Mutating an antibody against an LprI-like protein

The surface this antibody covered was mostly helix, with charged side chains set among hydrophobic patches and a glycine-rich loop alongside. It belonged to a lysozyme inhibitor LprI-like N-terminal domain-containing protein from Sphingomonadaceae. All structures and outcomes here were computed rather than measured, and real binding may differ.

Target: MLLIALLMAAAPMQSQATMNRSAGTSYAQADATMTAQWNRTYAYMKRRDAQDGSRGGGFGYAAALLESQRAWLKFRDTQCVIEGGQYAGGSAQGRTIAGCRTGLTQARTKQLKTMIWYQ

Starting antibody Fv: VH: EVQLVQSGAEVKKPGASVKVSCKASGYTFNYEEFHWVRQAPGQGLEWIGYILVSLNSETYRRKFQGRVTMTADTSTSTVYMELSSLRSEDTAVYYCARIRSGGHLALVFEYWGQGTLVTVSS VL: DVQVTQSPSSLSASVGDRVTITCRSSQSNEYLESLYVNSWYLHKPGKAPQLLIYEASKRASGVPDRFSGSGSGTDFTLTISSLQPEDFATYYCQQDLYFEVTFGQGTKVEIK

Predicted structure:
Amino acid sequence: MLLIALLMAAAPMQSQATMNRSAGTSYAQADATMTAQWNRTYAYMKRRDAQDGSRGGGFGYAAALLESQRAWLKFRDTQCVIEGGQYAGGSAQGRTIAGCRTGLTQARTKQLKTMIWYQ
Amino acid sequence: EVQLVQSGAEVKKPGASVKVSCKASGYTFNYEEFHWVRQAPGQGLEWIGYILVSLNSETYRRKFQGRVTMTADTSTSTVYMELSSLRSEDTAVYYCARIRSGGHLALVFEYWGQGTLVTVSS
Amino acid sequence: DVQVTQSPSSLSASVGDRVTITCRSSQSNEYLESLYVNSWYLHKPGKAPQLLIYEASKRASGVPDRFSGSGSGTDFTLTISSLQPEDFATYYCQQDLYFEVTFGQGTKVEIK
């Protein structure tokens, strides 16, 4: 009886609240990784602009990348609200939004890395 | 070491236009975005919009859409804000501002011009 | 449509006082809050605004450590731990939502 009670008390370990906390942690990690890659790619694009011999600055690689990242951030958040909307008012809404954000953020990190053309 | 020097005060009649200049010192002009903020007498700060110099791309607050135009001249390191169809409510000090250097995904105004007083009166 | 409200609108204080100013945004969808970026500015008549705090809690270069910021989401706070004579000014919070800036109405800090 004691061993059965201990086994029943230990399972199931992943409630909705635990899954929601785990999704938030995974998003925070993905966001931090993207931010680090962003800083590297943005610095690269500023160097590309500086290598352009034109007066007053380069082609505008850094400016274009900045506009691209700003547009993408708005896309990520608005898209993930849509995906979470199917669970609106329930405990899965926040988890769904965080999972959506994690996936999009990881994909964006890969895109930012490939923009460094001479790795 | 970044300095933003604005054109002098202007007096205009209702219905006219005003063009305020902001000259930036430094070789980083083409990488930067420049914002315009105004303060009417007895009022708080009001953001108007920005220009991203290297793309010649502008974003304006909806309230100003259709009346404001921002331009840049890279050969003189100068940005301009033109406000048309002036009303008495447009009487204000107009500031140009630049965001912090680096990979900024946030609009943080570290550098400001001295301001340009625009007075709209009959 | 975002409105930014500071509290209080004005206050009177003495040198050495602790001052707290709050800033709240009217954003209605909590799931769009993640891009809110808060900054604080000091403004004196006849002068350009001066950046004090950015990214909610980071002090700008040259800003004394008596200035601190905190908060997240739609609610932010500026604290001056021990008010100095040069701190009598109007303080503005700034919120940045998807690269569109809104300032609070300002908080005037006056000498008592």
């Amino acid at each position: 009886m004691l061993l059965i009670a201990l086994l029943m008390a230990a399972a199931p370990m992943q409630s909705q609240a635990t899954m929601n906390r785990s999704a938030g942690t995974s998003y925070a990690q993905a966001d931090a990784t993207m931010t680090a890659q962003w800083n590297r790619t943005y610095a690269y694009m500023k160097r590309r602009d500086a290598q352009d011999g034109s007066r007053g600055g380069g082609f505008g690689y850094a400016a274009a990348l900045l506009e691209s990242q700003r547009a993408w951030l708005k896309f990520r958040d608005t898209q993930c609200v849509i995906e979470g909307g199917q669970y609106a008012g329930g405990s899965a809404q926040g988890r769904t939004i965080a999972g959506c954000r994690t996936g999009l953020t990881q994909a964006r990190t890969k895109q930012l890395k490939t923009m460094i053309w001479y790795q | 070491e970044v300095q933003l020097v604005q054109s002098g005060a202007e007096v205009k009649k209702p219905g006219a236009s005003v063009k305020v200049s902001c000259k930036a010192s430094g070789y980083t002009f083409n990488y930067e975005e420049f914002h315009w903020v105004r303060q009417a007498p007895g009022q708080g700060l009001e953001w108007i919009g920005y220009i991203l110099v290297s793309l010649n791309s502008e974003t304006y607050r909806r309230k100003f859409q259709g009346r404001v135009t921002m331009t840049a001249d890279t050969s003189t390191s100068t940005v301009y804000m033109e406000l048309s169809s002036l009303r008495s409510e447009d009487t204000a000090v107009y500031y140009c501002a630049r965001i912090r250097s680096g990979g900024h995904l946030a609009l943080v105004f570290e550098y400001w011009g001295q301001g340009t007083l625009v007075t709209v009166s009959s | 449509d975002v409105q930014v409200t500071q509290s209080p609108s004005s206050l009177s204080a003495s040198v050495g006082d602790r001052v707290t100013i709050t800033c709240r945004s009217s954003q209605s969808n909590e799931y769009l809050e993640s891009l809110y970026v808060n900054s604080w500015y000091l403004h004196k008549p006849g002068k350009a605004p001066q950046l004090l705090i950015y990214e909610a809690s980071k002090r700008a270069s040259g800003v004394p450590d008596r200035f601190s910021g905190s908060g997240s989401g739609t609610d932010f706070t500026l604290t001056i731990s021990s008010l100095q004579p040069e701190d009598f000014a109007t303080y503005y919070c700034q919120q940045d939502l998807y690269f569109e800036v809104t300032f609070g109405q300002g908080t005037k800090v006056e000498i008592k």

Numbering runs sequentially along each chain, and residues without a VH or VL label belong to the target. Initially, VH Glu33 formed a salt bridge with Arg70, VH Tyr50 hydrogen-bonded to Glu67, and VL Tyr98 lay against Lys74 and Asp77, hydrogen-bonding to the latter.

The first variant combined VH Tyr31Ala and VL Tyr98Gly: predicted binding held. Removing the rings cost the contacts of VH 31 with Asp49 and Ala50, and the bond from VL 98 to Asp77. The antibody shifted, and new contacts from VH Leu105 and VL Phe99 may have compensated. The starting design remained the running best.

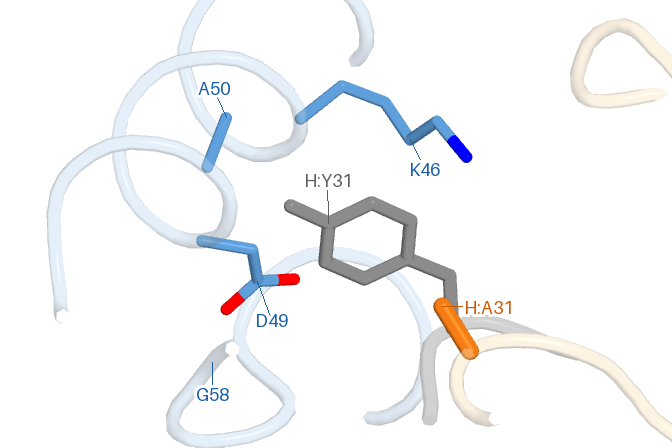
VH Tyr31Ala near Asp49 and Ala50, with the old side chain gray, the new one orange and target residues blue. Here and below, any dashes link polar atoms that lie close in one sampled model; the discussion ignores those that don't recur across predictions.

VH Tyr31Arg with VL Tyr31Phe, Ser34Gly and Leu35Tyr left the modelled hold tighter. The arginine bonded to the backbone of Asp49 and Gly57 rather than Ala50, and VH Leu105 gained a backbone bond to Arg70. VL 31 and VL 35 kept their contacts, while VL 34 lost its bond to Asp77. All four mutations were carried forward.

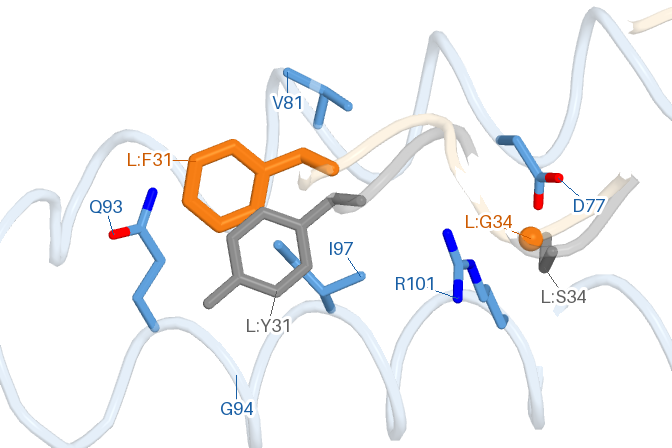
VL Tyr31Phe and Ser34Gly near Asp77, Gln93, Ile97 and Arg101.

VH Glu33Trp, Ser54His and Leu107Asp with VL Tyr35Val greatly weakened predicted binding. No reliable pose emerged. Tryptophan could not replace the glutamate's salt bridge to Arg70, a plausible cause, though any of the four might have contributed.

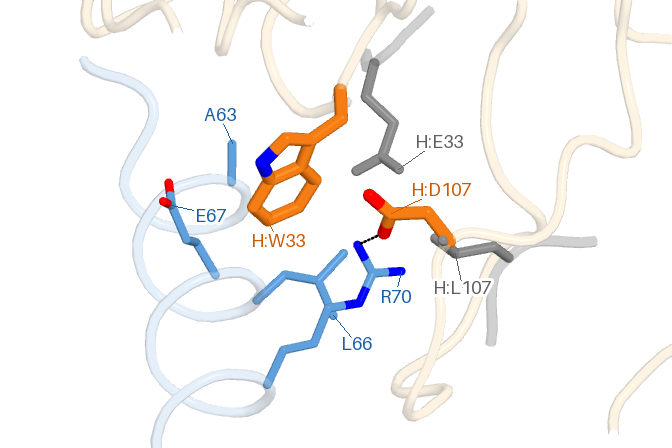
VH Glu33Trp and Leu107Asp near Glu67 and Arg70.

Next came VH Gly102Glu and VL Tyr98Gly: expected binding fell sharply. The glutamate only grazed Tyr42 and Lys46, while VL 98 lost Lys74 and Asp77. Unlike the earlier removal of this tyrosine, the shift brought no compensating contacts, perhaps explaining the difference.

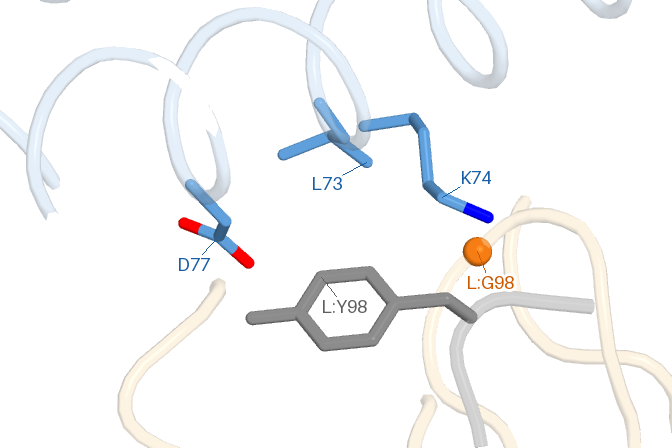
VL Tyr98Gly near Leu73, Lys74 and Asp77.

VH Arg31Ser and Ser54Ala left the computed hold about as it was. The short serine gave up the arginine's backbone bonds, while VH Ala54 settled against Gly60 and VH Thr28 against Gly57, possibly an even trade. Neither mutation was kept.

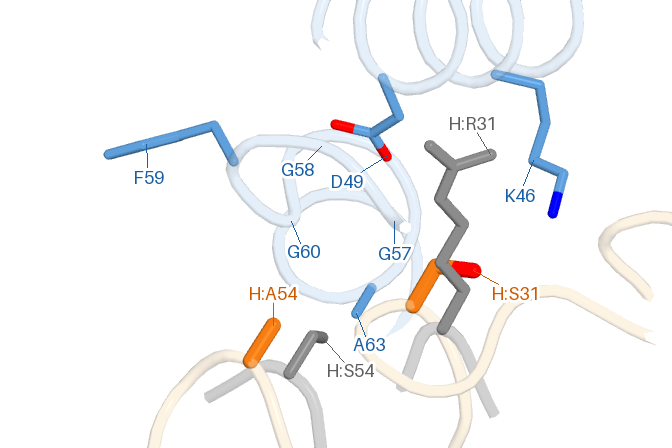
VH Arg31Ser and Ser54Ala near Asp49, Gly57 and Gly60.

VH Tyr50Phe and Leu105Phe weakened predicted binding. Without its hydroxyl, VH 50 no longer bonded to Glu67. The bulkier VH Phe105 kept Gln69 but lost Leu66 and the backbone bond to Arg70. Either mutation could have been responsible.

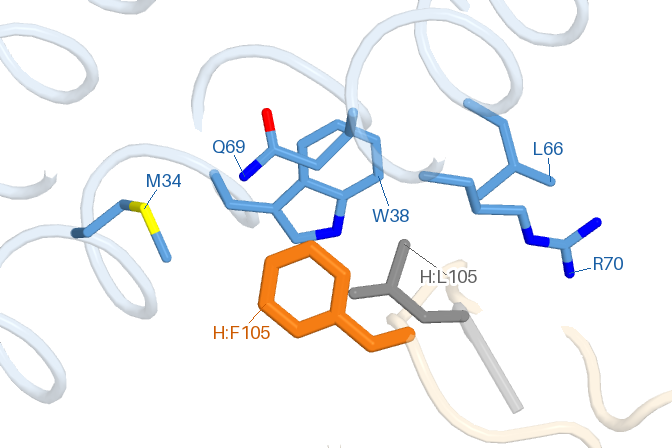
VH Leu105Phe near Leu66, Gln69 and Arg70.

With the reversions VH Arg31Tyr and VL Gly34Ser, modelled binding held, and the running best stood. The tyrosine reached the same backbone as arginine, plus Ala50, while VL 34 stayed peripheral. This suggested that the earlier gain owed more to VL Tyr31Phe, VL Leu35Tyr or both.

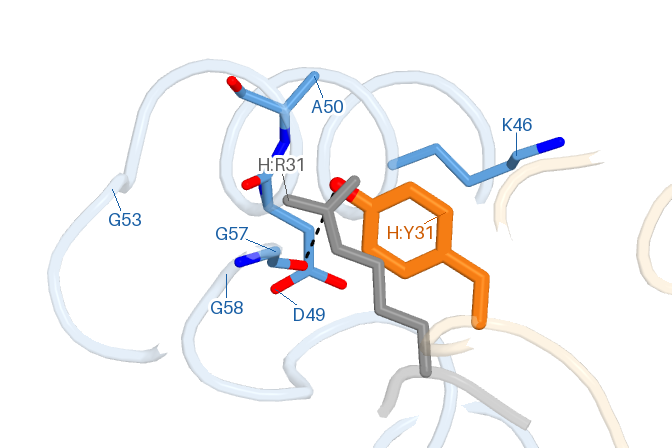
VH Arg31Tyr near Asp49, Ala50 and Gly57.

VH Arg31Ser and VL Tyr98Asp left the predicted hold far looser, with no dependable placement. Since the serine had been tolerated before, suspicion fell on the aspartate, which replaced a ring bonded to Asp77 with a charge likely to repel it.

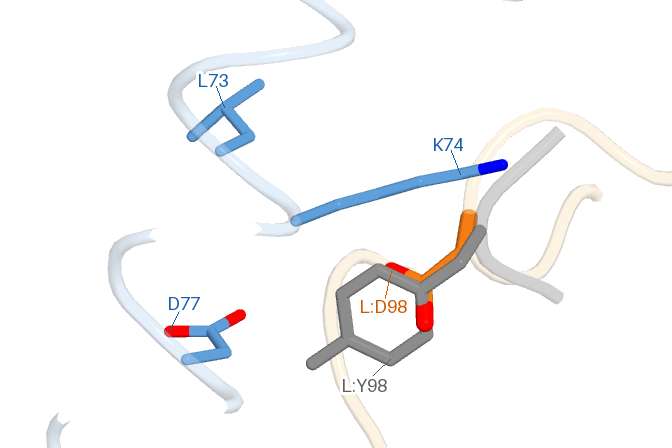
VL Tyr98Asp near Lys74 and Asp77.

VH Leu55Pro and Leu107Thr with VL Phe31Ser and Leu32Lys severely weakened computed binding, leaving the pose uncertain. Previously VH Leu55 had covered Ala63 and Ala64, VL Phe31 had met Gln93 and Ile97, and VL Leu32 had touched Asp77, Thr78 and Val81. Losing so much hydrophobic surface was probably costly.

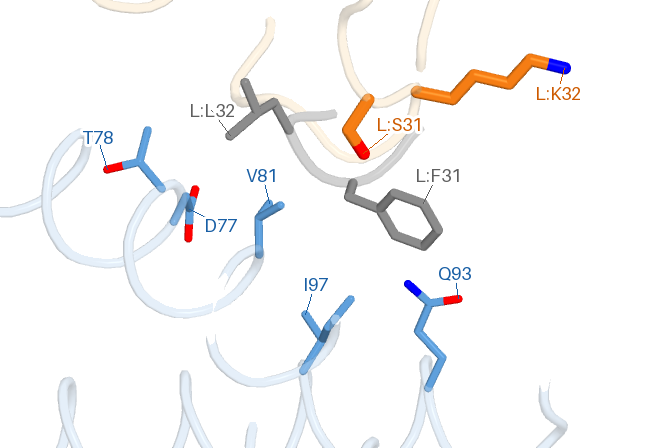
VL Phe31Ser and Leu32Lys, overlaid on the earlier pose, near Val81, Gln93 and Ile97.

For VH Glu33Asp and VL Tyr98Asn, the prediction was much poorer binding. The antibody could not be placed with confidence. Both side chains became shorter, which may have compromised the salt bridge to Arg70, the packing against Lys74 and Asp77, or both.

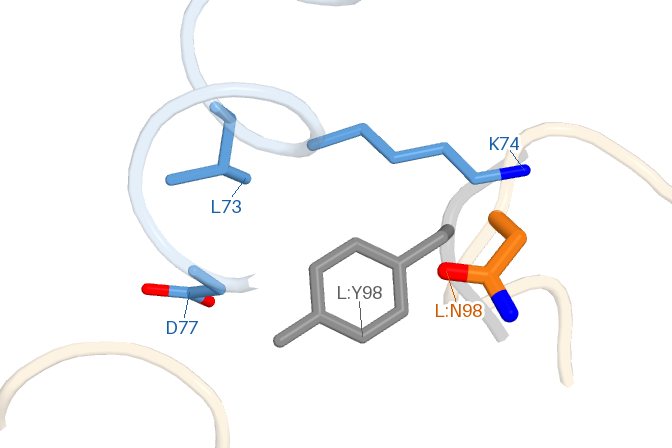
VL Tyr98Asn, overlaid on the earlier pose, near Lys74 and Asp77.

VH Gly102Glu and His104Ser left the expected hold tighter. Where glycine had merely brushed Tyr42, the glutamate now rested against Tyr42 and Lys46, pairing with the lysine's positive charge. VH Ser104 made a backbone bond to Arg70, which histidine had scarcely reached. The smaller neighbor or the intact VL Tyr98 may have let the glutamate engage this time. This became the running best.

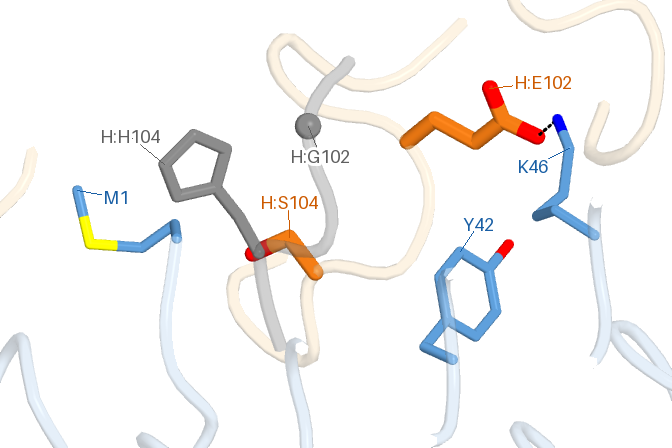
VH Gly102Glu and His104Ser near Tyr42 and Lys46, with the old binder overlaid on the new pose.

VH Glu102Pro and VL Val37Pro weakened modelled binding. Proline at VH 102 surrendered the Lys46 salt bridge, consistent with that pairing being useful. VL 37 had no lasting contact before or after, although proline there might have altered its loop.

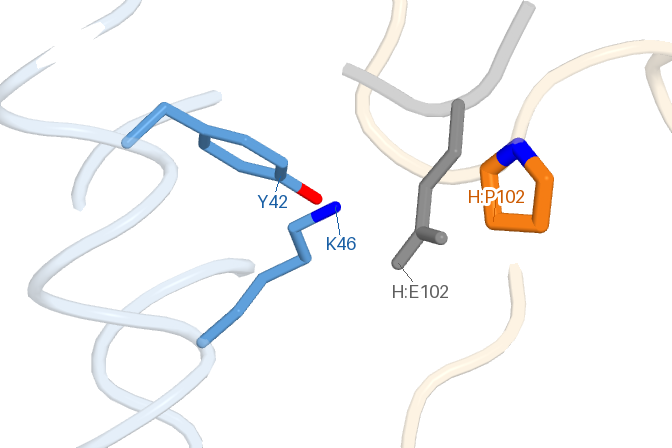
VH Glu102Pro near Tyr42 and Lys46.

Another variant joined VH Arg100Lys with VL Phe31Leu, Leu32Phe and Phe99Tyr: predicted binding worsened. VL 31 moved to Leu73 and Arg76, and VL 32 to Asp31, Met34 and Leu73. VL 99 kept its partners, and VH 100 still had none. Contacts from VH to Ala63, Leu66 and Arg70 were lost in the shift, perhaps outweighing the gains.

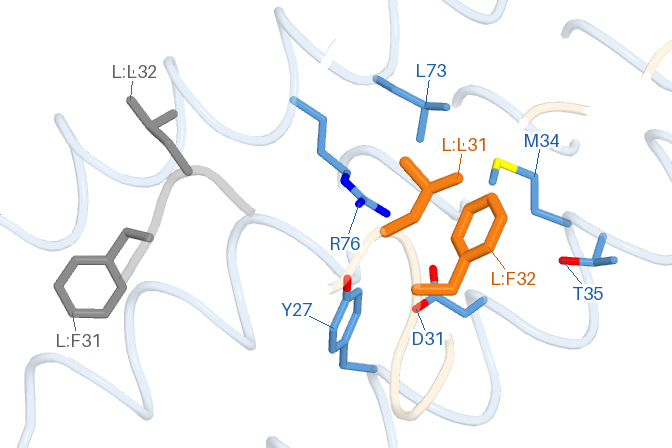
VL Phe31Leu and Leu32Phe near Asp31, Met34 and Leu73, with the old binder overlaid on the new pose.

VL Phe31Leu and Glu33Ala left the computed hold tighter than the running best. The leucine again exchanged Gln93 and Ile97 for Leu73 and a backbone bond to Arg76. VL 33, previously marginal, nestled against Tyr27, Ala28 and Asp31, its backbone bonding to Asp31. A small, neutral side chain plausibly suited that acidic neighbor better than glutamate. Although some VH contacts lapsed, both mutations were carried forward.

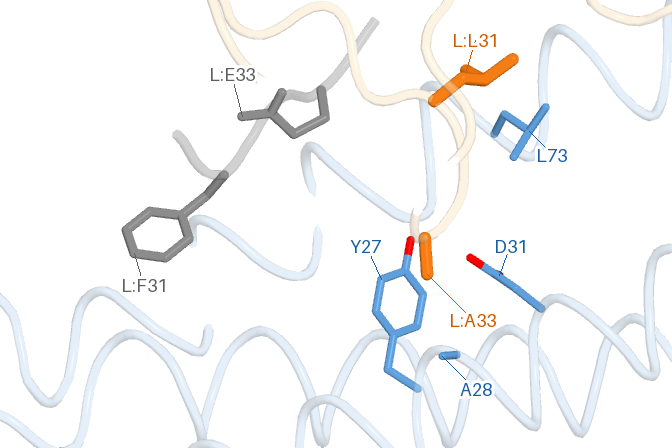
VL Phe31Leu and Glu33Ala near Tyr27, Ala28, Asp31 and Leu73, with the old binder overlaid on the new pose.

VH Glu33Asp and VL Leu32Phe greatly weakened expected binding. The Arg70 salt bridge and the packing against Asp31 both survived, so the contacts did not explain the drop. Each mutation had also appeared in an earlier variant that lost ground.

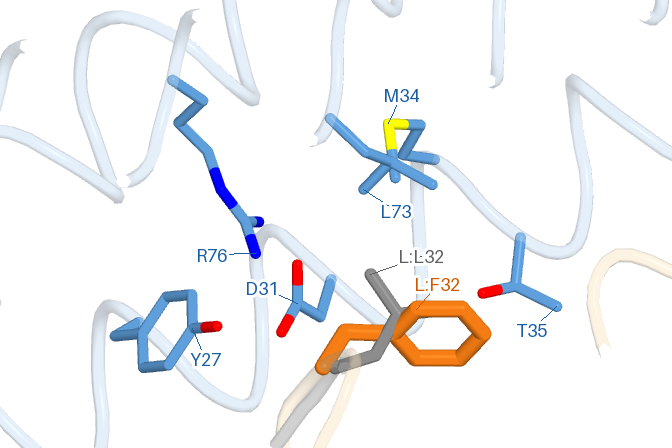
VL Leu32Phe near Asp31, Met34 and Leu73.

With VL Leu31His and Tyr98Phe, predicted binding declined. The polar histidine left Leu73 and Arg76 for Gln93, Ile97 and Arg101, and VL Ala33 lost Tyr27. VL Phe98 preserved the ring's packing but lacked the hydroxyl that had bonded to Asp77. The two effects could not be separated.

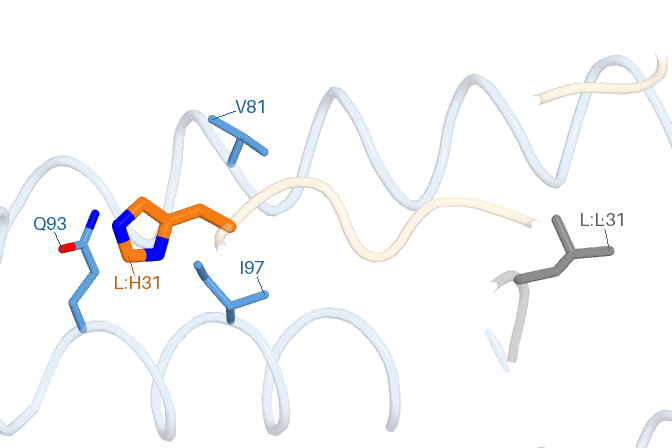
VL Leu31His near Gln93 and Ile97, with the old binder overlaid on the new pose.

VH Ser54Gly and VL Ala33Met left the modelled hold far looser. Methionine kept Tyr27, Ala28 and the backbone bond but stopped packing against Asp31, while VH 54 remained at the fringe. Methionine may have been too long, or glycine too flexible, but the contacts changed little for so large a loss.

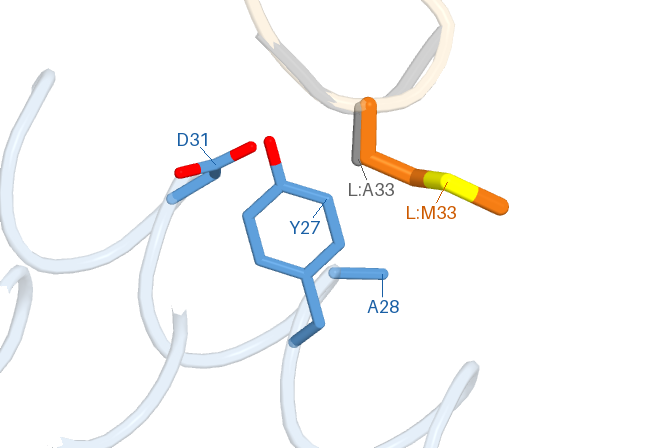
VL Ala33Met near Tyr27, Ala28 and Asp31.

The best design overall carried VH Tyr31Arg, Gly102Glu and His104Ser with VL Tyr31Leu, Glu33Ala, Ser34Gly and Leu35Tyr. It was predicted to bind far better than the start, with moderate confidence in its interface.

Final design: VH: EVQLVQSGAEVKKPGASVKVSCKASGYTFNREEFHWVRQAPGQGLEWIGYILVSLNSETYRRKFQGRVTMTADTSTSTVYMELSSLRSEDTAVYYCARIRSEGSLALVFEYWGQGTLVTVSS VL: DVQVTQSPSSLSASVGDRVTITCRSSQSNELLAGYYVNSWYLHKPGKAPQLLIYEASKRASGVPDRFSGSGSGTDFTLTISSLQPEDFATYYCQQDLYFEVTFGQGTKVEIK

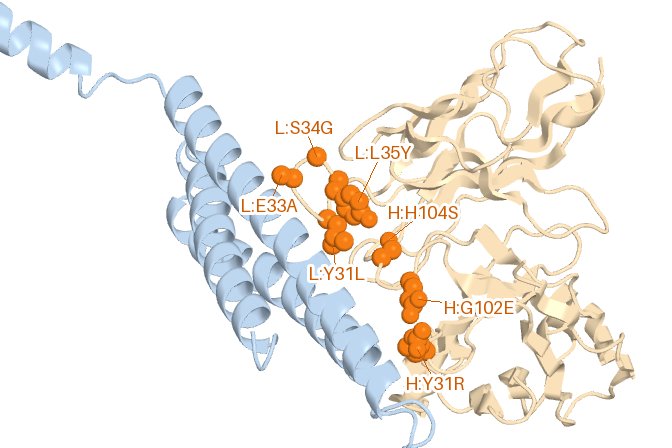
The final complex, with the target pale blue, the binder pale orange and side chains that differ from the start as orange spheres.

The predictions favored a binder that met the target's positive charges with glutamates, VH Glu33 at Arg70 and VH Glu102 at Lys46, and its acids with tyrosines, VH Tyr50 at Glu67 and VL Tyr98 at Asp77. Hydrophobic side chains covered the helix from Ala63 to Leu73: leucines at VH 52, 55 and 105 and VL 31, plus VL Phe99. Around Asp31, the preferred pair was VL Leu32 and a small, neutral VL Ala33. VH 31 accepted several kinds of side chain.

Because mutations always came in groups, the warnings are inferences. The predictions argued against shortening or enlarging VH Glu33, putting aspartate or asparagine at VL 98, stripping the hydroxyls from the two tyrosines, adding bulk at VL 32, VL 33 or VH 105, and introducing prolines into the binding loops.